Interviewer: The target is a DUF721 domain-containing protein from Bacteroidota, with this sequence: MEKKKPTKMDKGMIISAIRLGFGEDVYKQYVEKEIAYSILPEILGPMVCRYIAEVKNRDGKLTIKITSGALKSNLIMQKNVLIIKINEKIGSKFVRDIVFL

The starting minibinder is: RRRRFRRRVLRRLRRDFGDEFLREAARAYRRLRDIDPDLVDRAFERFSGIDDRQLDMAVAYLRGDPEARRRFRRSDNRFAILAAIFAAAEAYLE

Co-folded model of the target and the binder:
Amino acid sequence: MEKKKPTKMDKGMIISAIRLGFGEDVYKQYVEKEIAYSILPEILGPMVCRYIAEVKNRDGKLTIKITSGALKSNLIMQKNVLIIKINEKIGSKFVRDIVFL
Amino acid sequence: RRRRFRRRVLRRLRRDFGDEFLREAARAYRRLRDIDPDLVDRAFERFSGIDDRQLDMAVAYLRGDPEARRRFRRSDNRFAILAAIFAAAEAYLE
């Protein structure tokens, strides 16, 4: 028997399976929810995410509503890094741009 | 019959990936139900009968095996992976 141990969880593998099986419309809707409820808290931490009121996706343009002006300014400065980190967790170049409101 | 399929898949995926994977699968299941409640049920109706060979390949896909990824990308069996994920998720949530 193989000496297999549990494989480390990779969120991108489940996302890939959803895209493969359910197609692009379901994939886009699923990834939008995944960004809002899992990926952003993992990247930014739960305390920062208290100030995120809304996350919407339109063809790769994420609109993120922030209830703190200071946080908004900080995240605008990090926009390109945030795009890279989000896409790494998704496993594809899903997000092209972020608009903070 | 659906119950036996789900339990078989749960035991396999828990063994190979552990409880962290099952929690992620359950989260995916819930999110997909929010998007379209019928999606998950249709997947189960279509794929409730995957055999051990298909399950082995689904596990290989989830591990990132290049051959499994290529095989499922071009096959009508590509839905077996979703059936496996959701079968485990449903059994885990019971």
């Amino acid at each position: 028997m193989e000496k297999k141990k549990p494989t480390k969880m990779d969120k991108g593998m489940i996302i890939s399976a959803i895209r493969l099986g359910f197609g692009e419309d379901v994939y886009k809707q699923y990834v939008e929810k995944e960004i809002a409820y899992s990926i952003l808290p993992e990247i930014l931490g739960p305390m920062v995410c208290r100030y995120i009121a809304e996350v919407k996706n339109r063809d790769g343009k994420l609109t993120i509503k922030i209830t703190s002006g200071a946080l908004k300014s900080n995240l605008i400065m990090q926009k390109n890094v945030l795009i890279i980190k989000i896409n790494e967790k998704i496993g594809s170049k899903f997000v092209r741009d972020i608009v903070f409101l | 019959r659906r119950r036996r399929f789900r339990r078989r898949v749960l035991r396999r995926l828990r063994r190979d990936f552990g409880d962290e994977f099952l929690r992620e699968a359950a989260r995916a299941y819930r999110r997909l139900r929010d998007i379209d409640p019928d999606l998950v049920d249709r997947a189960f109706e279509r794929f409730s009968g995957i055999d051990d060979r298909q399950l082995d390949m689904a596990v290989a896909y989830l591990r990132g095996d290049p051959e499994a990824r290529r095989r499922f990308r071009r096959s009508d069996n590509r839905f077996a992976i979703l059936a496996a994920i959701f079968a485990a998720a449903e059994a885990y949530l019971e």

Designer: All the structures and binding outcomes here are predictions, with no measured affinities behind them.

Interviewer: The first candidate combines A25E and D34E in the binder's second helix, where A25 grazes target I14 and D34 grazes target K33. What happens?

Designer: The predicted effect is strongly negative, so the starting design remains the parent sequence. E34 forms a salt bridge with target K33, and E25 still only grazes I14. Elsewhere, binder Y61 gains contact with target M13, while binder D16 loses its backbone hydrogen bond to target T7. A charge beside the nonpolar I14 may be costly, but the two substitutions cannot be judged separately.

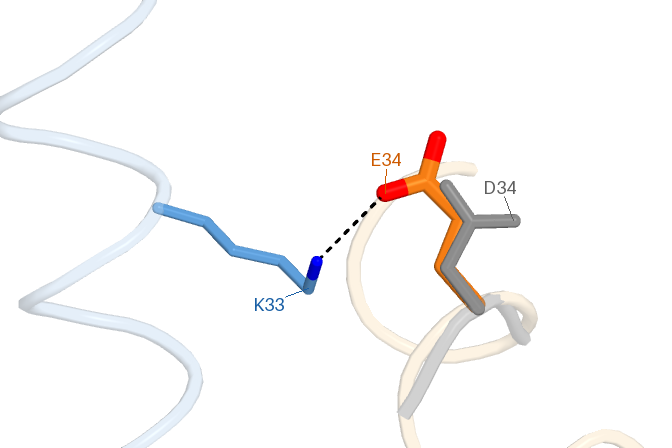
Binder D34E beside target K33, with the old side chain gray, the new one orange and the target blue. Dashes in these pictures mark polar contacts in a single prediction; the description keeps to bonds found in a majority of the models.

Interviewer: Binder L32 rests against target I18, F22 and Y30, and binder F86 also meets F22. What about L32F with F86W?

Designer: This candidate comes out far behind in the prediction and is dropped. F32 keeps target F22 and Y30 but trades I18 for V26, while W86 meets I18 in place of F22. Binder Y61 also loses target A17. The larger rings may overcrowd a snug hydrophobic patch, though either could be responsible.

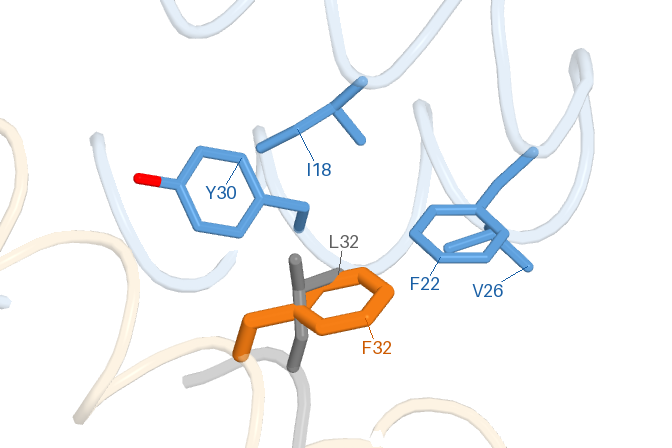
Binder L32F with target I18, F22, V26 and Y30.

Interviewer: In the binder's sixth helix, F79 lies against target G21. How does F79P fare?

Designer: Predicted binding is essentially unchanged, and the parent sequence stays. Proline makes no lasting target contact, but binder F72 now meets target L20 and binder I81 meets target A17. Those gains may offset the loss, or the ring may contribute little to begin with.

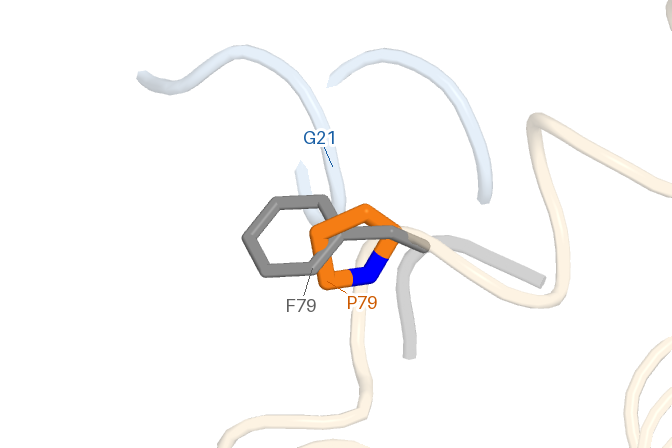
Binder F79P beside target G21.

Interviewer: D36 sits in a binder loop and has no stable contact with the target. What does D36F do?

Designer: It is predicted to be helpful, and F36 joins the parent sequence. The ring settles against target V26 and Q29, although the backbone hydrogen bond between binder D16 and target T7 disappears. The likely gain is that phenylalanine covers the valine and the carbon portion of the glutamine, a job for which a short, charged aspartate is poorly suited.

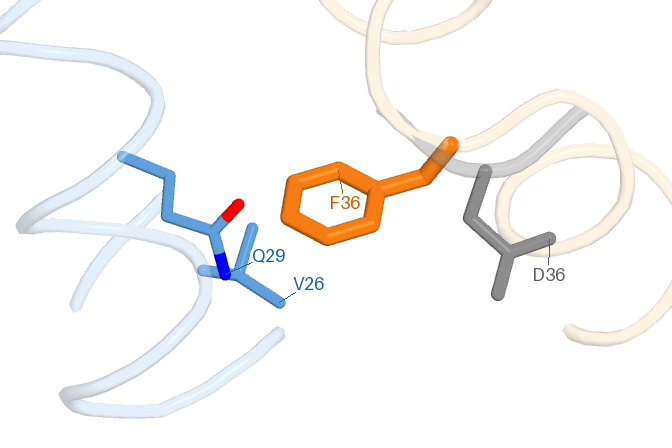
Binder D36F with target V26 and Q29.

Interviewer: L62, in the binder's fourth helix, just brushes target M13. Does L62F make a difference?

Designer: It is predicted to be harmless, but brings no clear gain and is not kept. F62 also just brushes M13. Binder Y61 adds a hydrogen bond to the backbone of target A17, and binder R69 reaches M13, yet those additions apparently count for little.

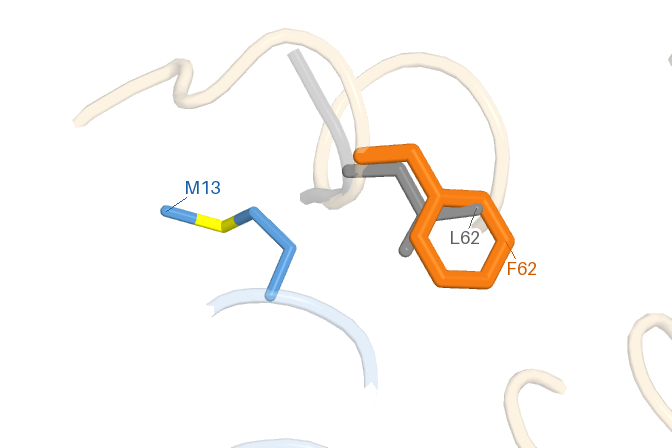
Binder L62F beside target M13.

Interviewer: D52, in the same helix, has no persistent partner on the target. What comes of reversing its charge with D52R?

Designer: The predicted effect is neutral, so D52 stays. Arginine finds no partner either, which suggests that the position is too far from the target for its charge to matter much.

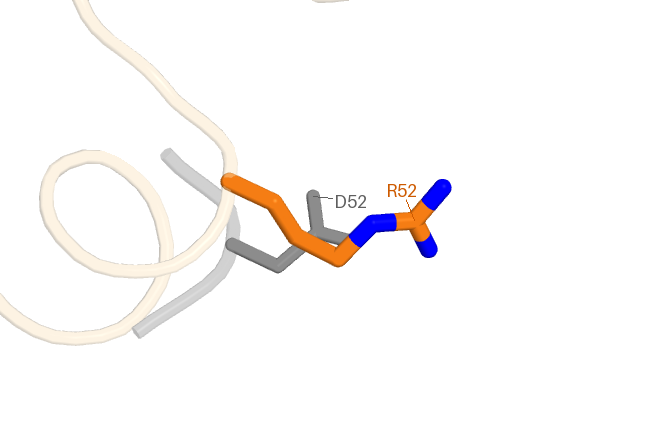
Binder D52R, with no target residue near enough to be drawn.

Interviewer: R73, in the binder's fifth helix, makes glancing contact with target L20. And R73L?

Designer: That candidate comes out about level in the prediction and is not carried forward. L73 has no lasting target contact. Two leucines could pair well, but this shorter side chain probably cannot reach.

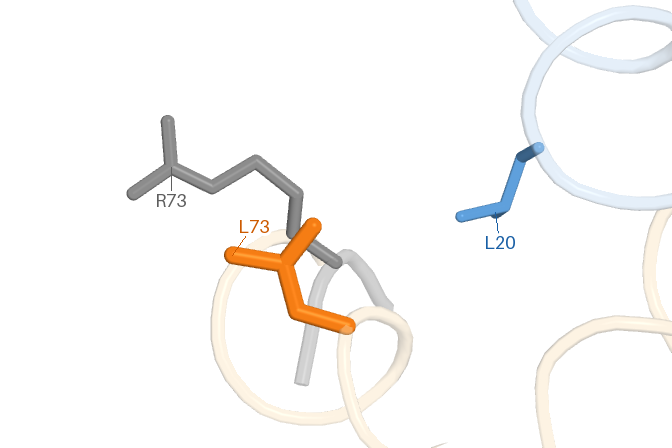
Binder R73L near target L20.

Interviewer: Back at binder L32, which touches target I18, F22 and Y30, what is the effect of L32N?

Designer: Predicted binding is greatly reduced, and leucine stays. Asparagine holds on to target Y30 but loses I18 and F22, and binder I35 loses its own contact with Y30. A smaller, polar amide probably fills this greasy site poorly and gives up hydrogen bonds to water for little return.

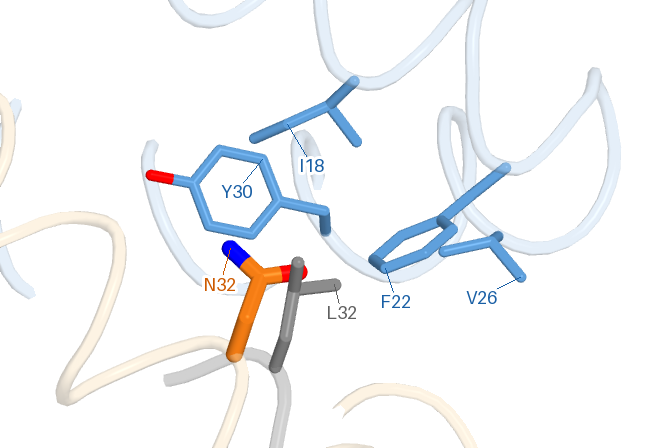
Binder L32N among target I18, F22, V26 and Y30.

Interviewer: Its neighbor R31 lies along target Y30, K33 and E34, forming a salt bridge with E34. How does R31K compare?

Designer: It is computed to be unfavorable and is set aside. Lysine keeps the salt bridge and the contacts with target Y30 and K33, but no longer fits closely against E34. Since the charge is preserved, the difference plausibly lies in shape and in the surface that the side chain covers.

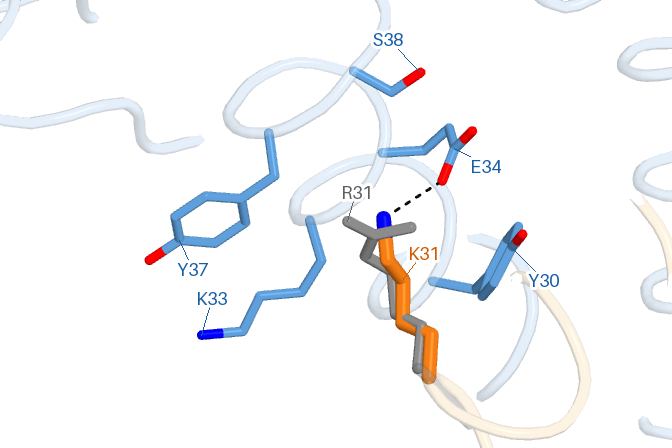
Binder R31K with target Y30, K33, E34, Y37 and S38.

Interviewer: Binder A28 touches target Y30, and binder F72 skims target L20. What happens with A28L and F72Y together?

Designer: The pair is predicted to be harmful, so neither is kept. L28 reaches target K11 and I14 as well as Y30, with a backbone hydrogen bond to Y30, and Y72 sits more fully against L20. These richer contacts do not explain the result, and neither substitution can be singled out.

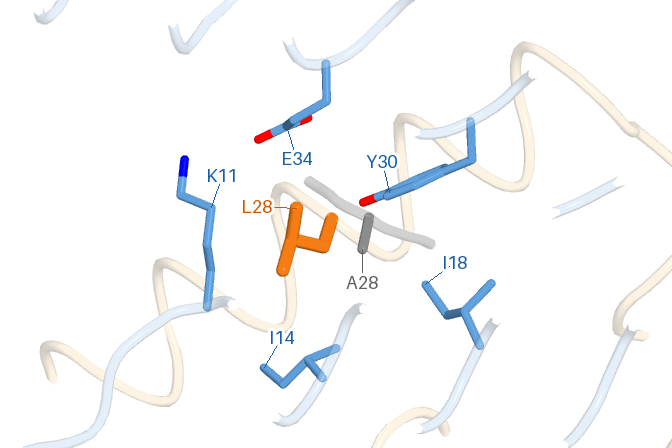
Binder A28L with target K11, I14, I18, Y30 and E34.

Interviewer: L82, in the binder's sixth helix, nestles among target A17, I18, G21 and F22. What about L82H?

Designer: The predicted effect is negative, and the parent sequence keeps L82. Histidine retains target G21 and F22 but loses A17 and I18. Its flat, polar ring probably matches this nonpolar helix face less well than a branched hydrocarbon does.

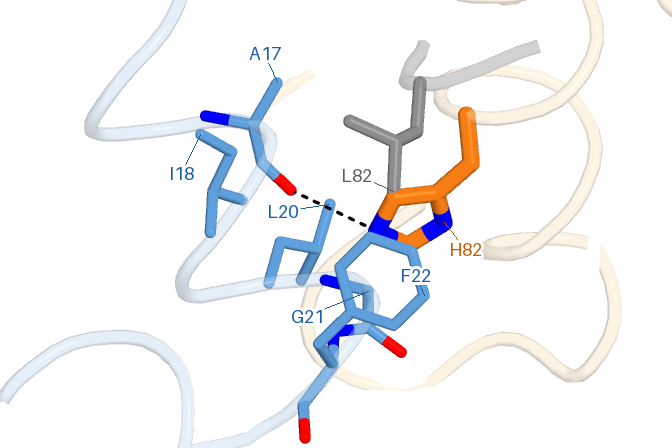
Binder L82H with target A17, I18, L20, G21 and F22.

Interviewer: Binder L62 still has only slight contact with target M13. How does L62P turn out?

Designer: It comes out behind in the prediction and is discarded. Proline has the same slight contact, so the interface offers no explanation. Because phenylalanine is tolerated here, the likelier cause is the backbone: proline lacks the amide hydrogen used in helical hydrogen bonding and may distort the fourth helix.

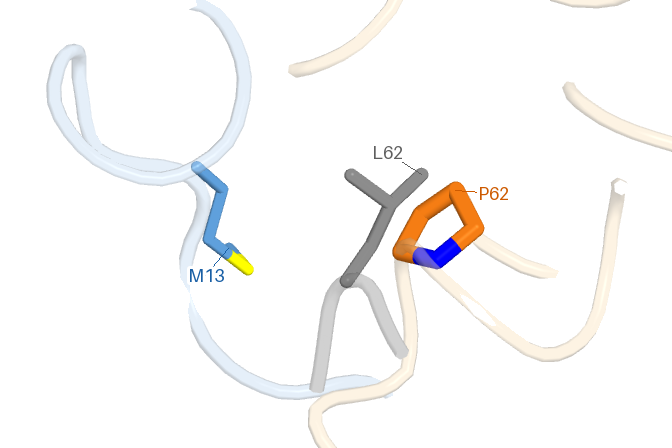
Binder L62P beside target M13.

Interviewer: R78, in the binder's sixth helix, leans on target L20. What does R78K change?

Designer: Predicted binding is about the same, and R78 remains. Lysine leans on L20 too. Both side chains have a long hydrocarbon stem, which may be all this contact needs.

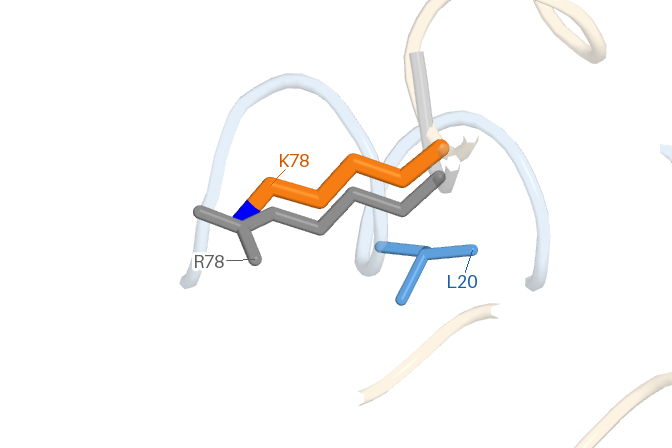
Binder R78K beside target L20.

Interviewer: In that helix, F79 now lightly touches target F22, and I81 rests on target A17. What follows from F79S with I81M?

Designer: Predicted binding is reduced, so both are dropped. S79 has no stable target contact, M81 still meets A17, and binder L82 loses target I18. The pair may disturb how this helix sits. The earlier tolerance of proline at 79 casts some suspicion on methionine, but the parent sequence has since changed and no candidate isolates I81M.

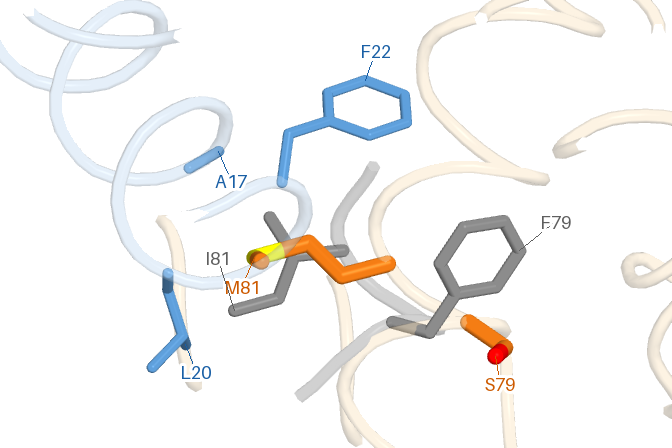
Binder I81M and F79S with target A17, L20 and F22.

Interviewer: What if binder L32, still against target I18, F22 and Y30, takes the substitution L32D?

Designer: That is computed to be highly unfavorable, and L32 stays. The prediction cannot place the binder on the target reliably, so there are no new contacts to describe. Burying a charge among hydrophobic residues is probably costly, in keeping with the result for the polar asparagine.

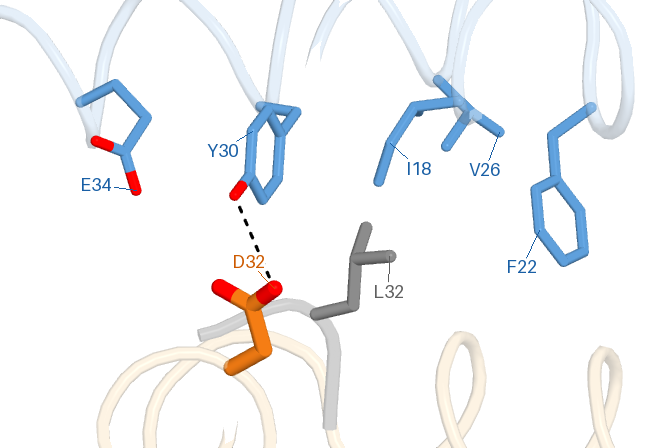
Binder L32D with target I18, F22, V26, Y30 and E34.

Interviewer: Binder R31 still contacts target Y30, K33 and E34, with its salt bridge to E34. How does R31L do?

Designer: Predicted binding is improved, and L31 enters the parent sequence alongside F36. The salt bridge is gone, but leucine touches the same target residues and adds Y37. Elsewhere, binder E24 gains target D10, and binder L32 loses target I18. Taken with the lysine result, this suggests that fitting against the tyrosine rings and the stems of the charged residues matters more here than pairing charges.

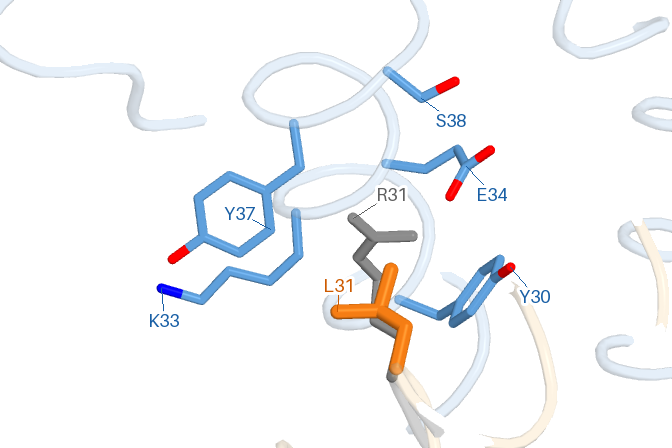
Binder R31L with target Y30, K33, E34, Y37 and S38.

Interviewer: Binder F21 now touches target D10, M13 and I14, with a backbone hydrogen bond to D10, while binder F79 meets target G21 and F22. What about F21A with F79L?

Designer: The candidate comes out ahead in the prediction, and both substitutions are carried forward. A21 meets target M9 instead, and L79 keeps G21 and F22. Binder L13 and F17 also gather around M9, and binder Y61 gains target A17. Meanwhile, binder E24, A28 and L62 lose target D10, Y30 and M13, respectively. The small alanine may open a hydrophobic niche for the methionine, but the credit cannot be divided between the substitutions.

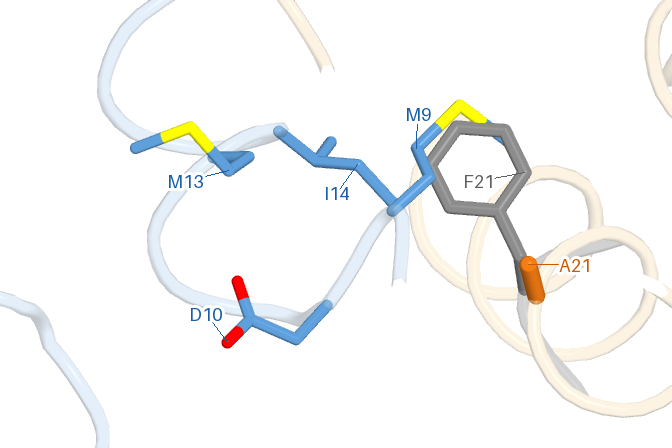
Binder F21A with target M9, D10, M13 and I14.

Interviewer: E20, in the binder's second helix, only just reaches target K8. What is the outcome of E20M?

Designer: It leaves predicted binding about unchanged and is not adopted. Methionine makes no persistent target contact, so neither side chain seems to contribute much from this position.

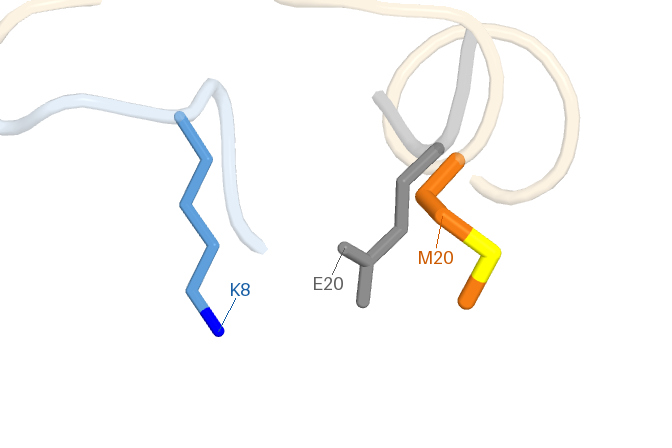
Binder E20M near target K8.

Interviewer: Which design is best overall?

Designer: The one carrying F21A, R31L, D36F and F79L. It comes out far ahead of the start in the prediction, and its interface is modelled with confidence. Its sequence is: RRRRFRRRVLRRLRRDFGDEALREAARAYRLLRDIFPDLVDRAFERFSGIDDRQLDMAVAYLRGDPEARRRFRRSDNRLAILAAIFAAAEAYLE

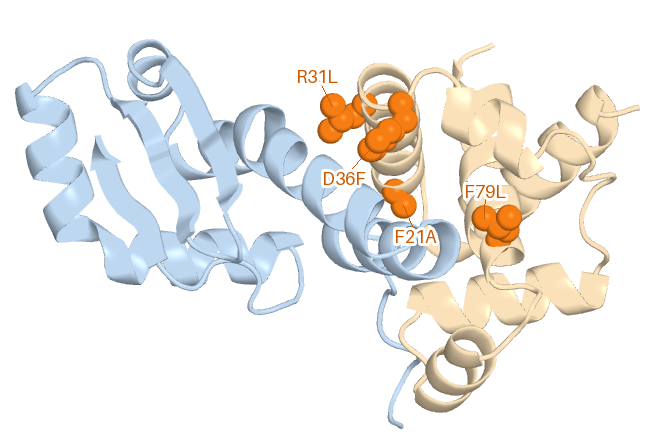
The whole final complex, with the target pale blue, the binder pale orange and the side chains that differ from the start as orange spheres.

Interviewer: What does this target want from a binder?

Designer: The predictions favor well-fitted nonpolar side chains over the target's helical surface around A17, I18, G21, F22 and Y30. Binder L32 and L82 are central, with leucine preferred over every replacement tried, and binder L39, A43, L79 and F86 also surround target F22. That patch is extended by an aromatic ring at binder 36, against target V26 and Q29, and by leucine at binder 31, reaching target Y37. Each of those two has the support of a single substitution.

Alanine at binder 21, which joins L13 and F17 around target M9, is favored together with leucine at 79, though neither is tested alone. Binder Y61 hydrogen-bonds to target S16 in the model, but its importance is also untested. Binder positions 20, 52, 73 and 78 appear indifferent to the changes tried.

The predictions argue against polar or charged residues at binder 32, histidine at 82, lysine at 31, proline at 62, and enlarging 32 and 86 together. A new salt bridge or extra contacts do not ensure better predicted binding. What the predictions reward most clearly is a hydrophobic side chain of suitable size at the edge of the existing patch, with the central leucines left in place.